Scientist: The target is a DUF7448 domain-containing protein: MDDIRIEVLKGKIITEILGKVGGSMMIFKTENYKIYRLYHYQDRCEHVYILDIVGNLDDLLDSPILLVEEVISKDKPEDPTIPEPEFPDDSQTWTFYKFSTIKGSVTVRWFGSSNGYYGEQVDFCELFSC

The starting nanobody, numbered sequentially along its chain, is: QVQLVESGGSLVQPGGSLRLSCAASGRISSNYYYGWFRQAPGKEREFVAAINWSDGSTNYADSAKGRFTLSRDNTKNTVYLQMNSLKPDDTAVYYCAAAGLDDFTDYRDLYDYWGQGTQVTVSS

The predicted pose of the binder on its target:
């Protein structure tokens, strides 16, 4: 059994999403009451947070997730709609998640930065699973 | 594993005051948030207040602001909820809860440790 990955959300029906621009986590609650979290396991001086959210999160609710994509880059993507990050540094990681249902698509764009000595990744887990 | 025991629930008159206690035992973490929730008959369990154990920062529901105060006692591993100006609408079972959170401290589904509850009744 492999590590849990965000693609496990594909086919799930999400009934509640918590998360905001500038926040450090995003929570997905499924119809069968499982809870999943996007977050960063903090080490020291890195900054990892939600830079922006494109689309309406309500479009992901109460319909099966049809698409889950993760794109990771060390360079800022060429997209003028991406806001300038608050904590630029020598090392940067851009982690973008795209989710779709029949109601629409949402892109959650994370930014991570450090002096190069700390992790800048976005982590995913299931809360309270047995 | 954390064990939580609430106490201090009582019958009080409107306008009265009451102090609830939540004693924590077991694997206590300084990174935990400790929250108070309440459930009136026929209603969903709702957020009242939460406190960060390490720095004492607090978050209150709108219904509690200005009337209820959270505090902690490190030497007794105890969280207190001081409730003033009590109203009949405050009648509920009050539950203490704990979780390792850094946001969304008012979201009950993120709390994984719960006490058994203590009854508060405000009679008209």

Colleague: All structures and binding changes here are computed predictions, not experimental observations.

Scientist: What does D103E, in the binder's CDR3 loop, do?

Colleague: It is predicted to weaken binding. Glutamate keeps the negative charge and reaches one methylene farther, but neither design has a reliable position on the target, so contacts cannot explain the result. The starting design remains our reference, the best so far.

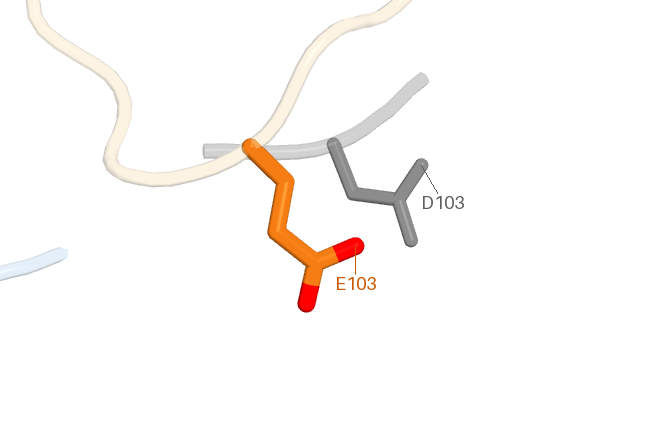
Binder mutation D103E, with the old side chain gray and the new orange; target residues, blue in close-ups, are too distant to appear here. The close-ups each come from a single predicted structure, whose polar contacts are dashed; the text goes by what most predictions agree on, which may be fewer bonds.

Scientist: And D103W+Y111V, in the same loop?

Colleague: That pair is computed to be unfavorable. An acid becomes a bulky aromatic and a tyrosine shrinks to valine. How the binder docks is still uncertain, and neither mutation is kept.

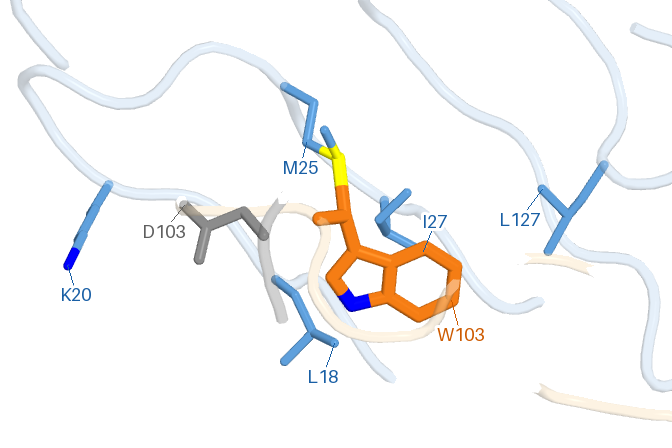
Binder mutation D103W with target L18, K20, M25, I27 and L127.

Scientist: What about Y107F+L110I?

Colleague: Binding is predicted to weaken, so the reference stands. These conservative CDR3 mutations remove a hydroxyl and shift a side-chain branch, but there is no dependable interface against which to interpret them.

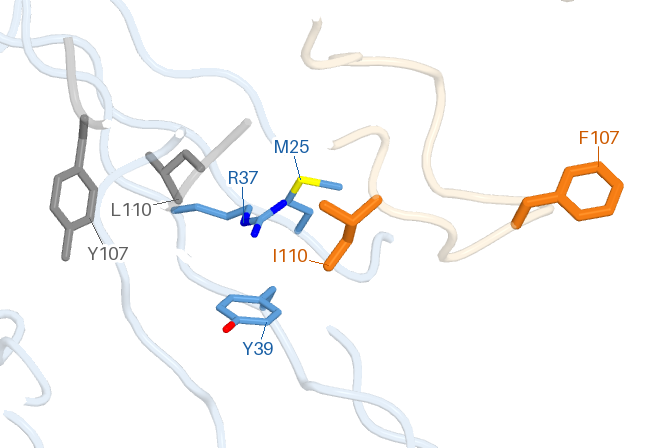
Binder mutations Y107F+L110I with target M25, R37 and Y39.

Scientist: How does F104L+D109Y fare?

Colleague: It is computed to be unfavorable and is dropped. CDR3 loses a ring at 104 and gains one in place of an acid at 109. With the binding mode unresolved, the cause is unclear.

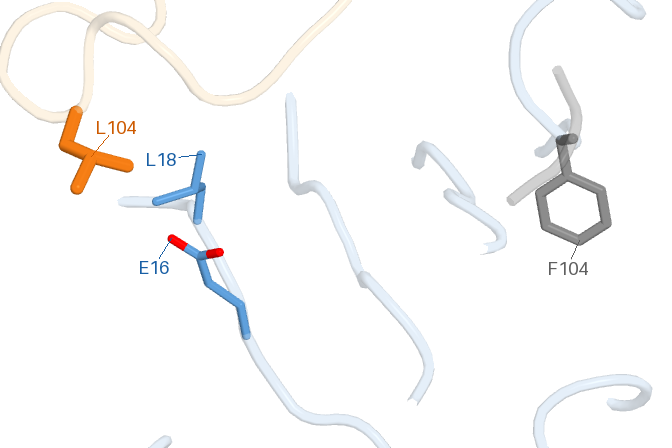
Binder mutation F104L with target E16 and L18.

Scientist: What happens with D102H+D103S?

Colleague: This variant is predicted to weaken binding too. Removing neighboring negative charges from CDR3 does not settle the binder's placement, and the starting design is still the reference.

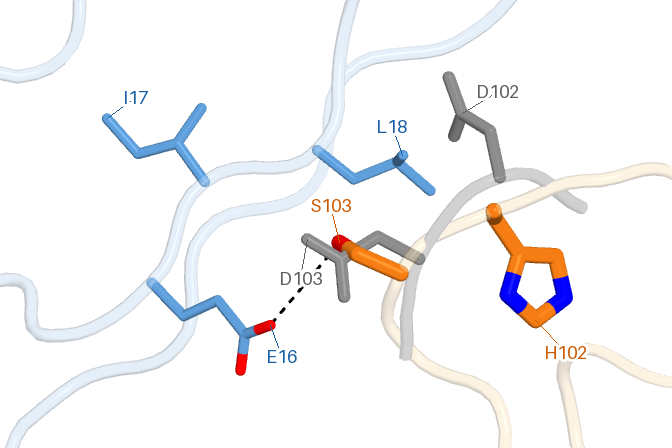
Binder mutations D102H+D103S with target E16, I17 and L18.

Scientist: And R27T+Y107H, which changes both CDR1 and CDR3?

Colleague: It is predicted to strengthen binding greatly and becomes the reference. A well-defined complex now appears, with binder H107 resting against L18 on a target strand, while binder T27 makes no lasting contact. The smaller ring may fit beside that leucine better than tyrosine or phenylalanine does. However, losing the arginine could matter indirectly, so neither mutation gets sole credit.

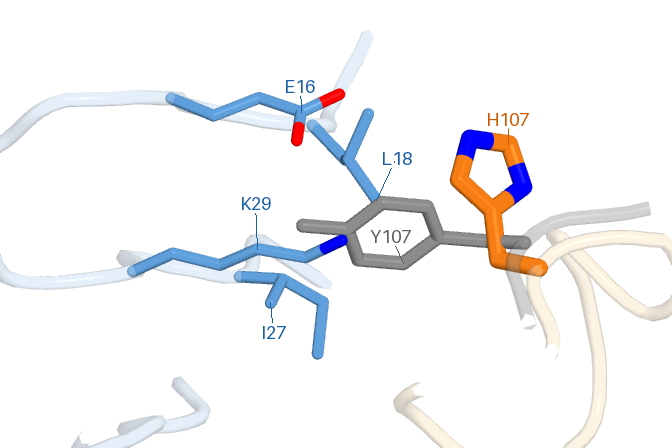
Binder mutation Y107H with target E16, L18, I27 and K29.

Scientist: From that reference, what does G100L+L110V do in CDR3?

Colleague: It is computed to be strongly unfavorable and is discarded. In the reference, the backbone of binder G100 hydrogen-bonds to target R37, and binder L110 lies against target I27. The variant has no clear docking position. Valine may be too short to reach I27, or a hydrophobic side chain at 100 may disturb the loop.

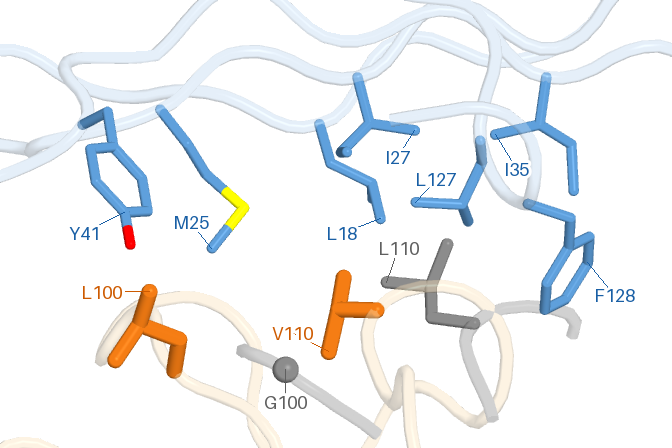
Binder mutations G100L+L110V with target residues including M25, I27, I35 and Y41.

Scientist: What about D103Q+L110T?

Colleague: Predicted binding weakens sharply, leaving the reference in place. Binder D103 forms a salt bridge with target K20, which neutral glutamine cannot do, and threonine is smaller and more polar than the leucine facing target I27. Either change might explain why this variant cannot be placed reliably.

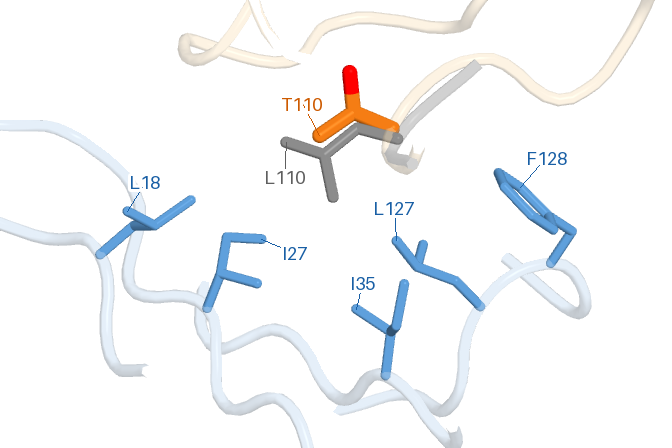
Binder mutation L110T, overlaid on the reference complex, with target L18, I27, I35, L127 and F128.

Scientist: And D102P+D109N?

Colleague: The pair is computed to be highly unfavorable and is not kept. In the reference, binder D102 hydrogen-bonds to S24 in a target loop, and binder D109 forms a salt bridge with target K29. Proline lacks a hydrogen-bonding side chain and restricts the backbone, while asparagine removes the charge. Both plausibly contribute to the loss of a defined complex.

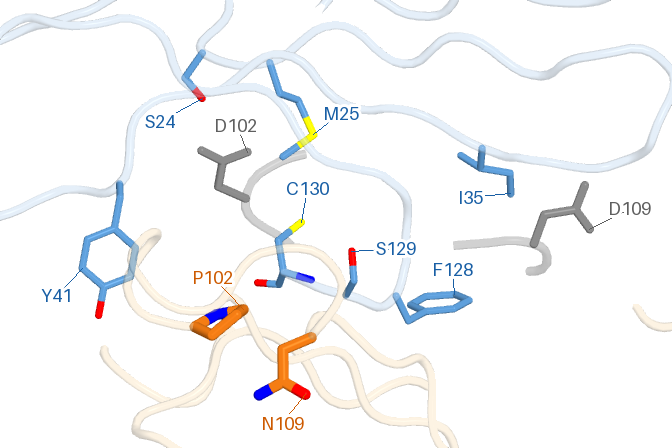
Binder mutations D102P+D109N, overlaid on the reference complex, with target residues including S24, M25, I35 and F128.

Scientist: How does L110Y+D112G compare?

Colleague: It is predicted to weaken binding greatly, so the reference holds. Binder L110 and D112 sit against target I27 and F128 respectively, and with both replaced the docking becomes uncertain. Tyrosine may be too bulky, and glycine leaves no side chain to meet F128. Every variant replacing L110 so far loses ground, which suggests leucine suits that spot, although each carries another mutation.

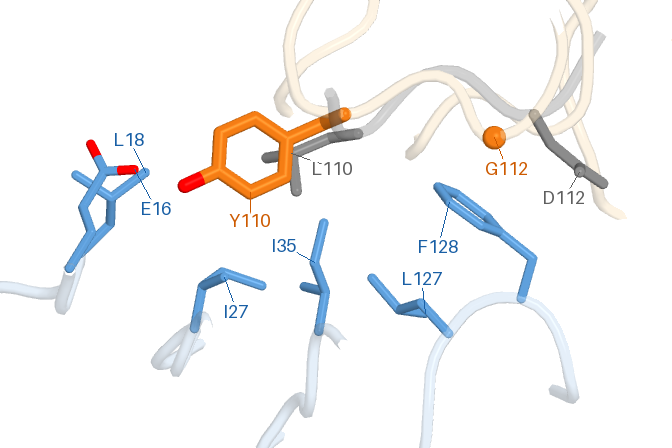
Binder mutations L110Y+D112G with target residues including L18, I27, I35 and F128.

Scientist: What does N31R+D103E do?

Colleague: This combination is predicted to strengthen binding and becomes the reference. In CDR1, binder N31 has no persistent contact, whereas the longer R31 lies against target Y41 and hydrogen-bonds to the backbone of target Q42. Binder E103 gives up the salt bridge to target K20 and nestles against target G23 and M25, hydrogen-bonding to the S24 side chain and the backbone of S24 and M25.

Glutamate's extra reach may let it accept hydrogen bonds from that loop. Yet D103E alone is computed to be unfavorable in the starting design, so either its effect depends on the surrounding sequence or R31 supplies the gain.

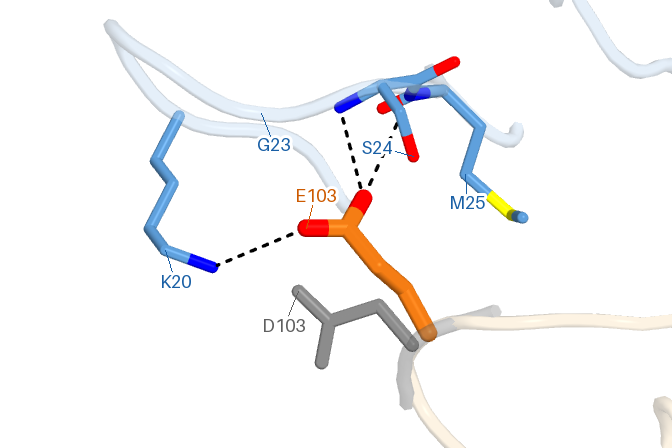
Binder mutation D103E with target K20, G23, S24 and M25.

Scientist: And D112E by itself?

Colleague: It is computed to be favorable and is carried forward. Both the old and new binder residues lean on target F128, so the contacts show no obvious cause. The added methylene may fit the aromatic ring better while preserving the charge. Here the gain does belong to a single mutation.

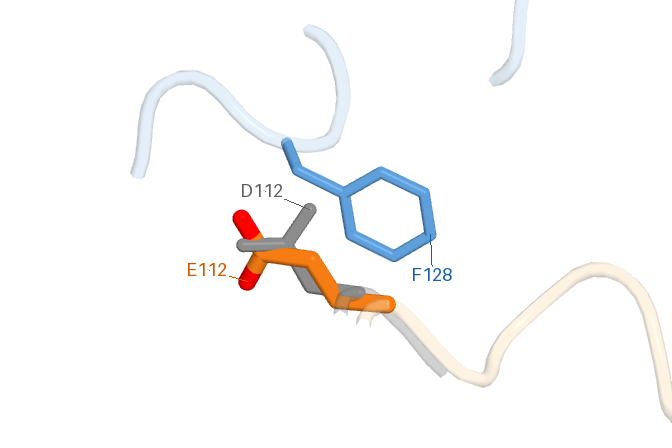
Binder mutation D112E with target F128.

Scientist: What about G100E+D106G, both in CDR3?

Colleague: Binding is predicted to strengthen, making this the reference. Binder G100 only grazes target R37 by this stage, and E100 restores the backbone hydrogen bond. Binder D102 also gains contact with target M25. Position 106 has no steady target contact before or after, though glycine might let the loop adjust.

An acid may suit the region near R37 better than the earlier leucine, but no salt bridge is modelled, and the two mutations' effects cannot be separated. Position 100 evidently need not be glycine.

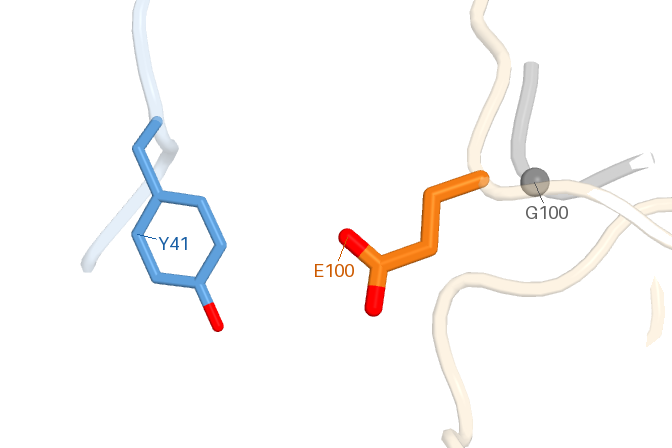
Binder mutation G100E with target Y41.

Scientist: What does T105P do?

Colleague: It is computed to be roughly neutral, and the reference keeps threonine. Neither residue engages the target consistently, and this part of CDR3 seems to tolerate proline's constrained backbone.

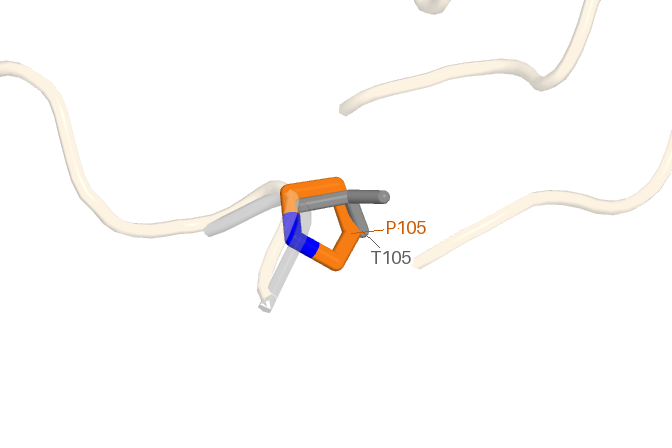
Binder mutation T105P, with no target residue near enough to be drawn.

Scientist: And R31H+F104L?

Colleague: That variant is predicted to weaken binding and is set aside. Binder H31 still touches target Y41 and bonds to the Q42 backbone, but lacks the hydrogen bond to Y41 that R31 makes in the current reference. Binder L104 retains contact with target L18 and M25 but loses phenylalanine's contact with G19. Binder D102 also loses its contact with target M25. Arginine's reach, phenylalanine's broad flat face, or both may matter.

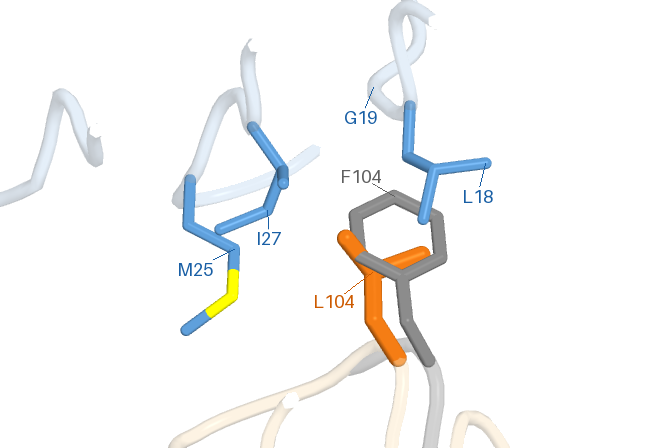
Binder mutation F104L with target L18, G19, M25 and I27.

Scientist: Which design is best overall?

Colleague: The one carrying R27T+N31R+G100E+D103E+D106G+Y107H+D112E. It is predicted to bind far more strongly than the start, with a confidently modelled interface. Its sequence is: QVQLVESGGSLVQPGGSLRLSCAASGTISSRYYYGWFRQAPGKEREFVAAINWSDGSTNYADSAKGRFTLSRDNTKNTVYLQMNSLKPDDTAVYYCAAAELDEFTGHRDLYEYWGQGTQVTVSS

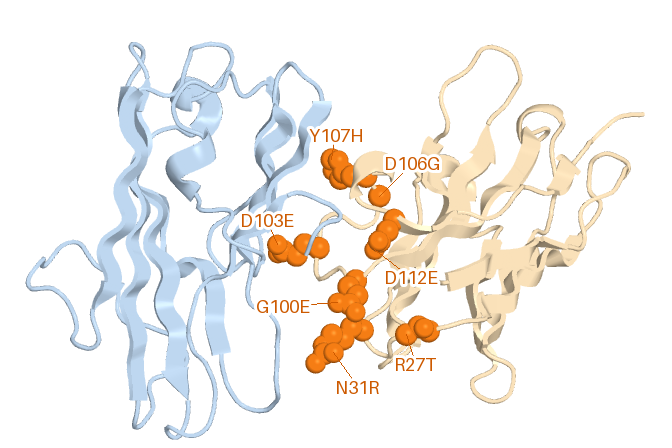
The whole final complex, with the target pale blue, the binder pale orange and side chains that differ from the start as orange spheres.

Scientist: So what does this target want from a binder?

Colleague: The predictions favor a CDR3 that covers the target's hydrophobic side chains: aromatic F104 on target L18, G19 and M25, a compact H107 ring on target L18, and aliphatic L110 on target I27.

Around these, they favor acidic binder residues. D102 and E103 hydrogen-bond to the target loop at S24, D109 pairs with target K29 and touches I35, E112 lies against target F128, and E100 makes a backbone hydrogen bond to target R37. From CDR1, a long hydrogen-bond donor, R31, reaches target Y41 and Q42.

They disfavor variants that replace L110, shrink R31 and F104 together, or remove the acids at 102, 103, 109 or 112. Those warnings all come from paired mutations, so the cost at any one position remains an inference.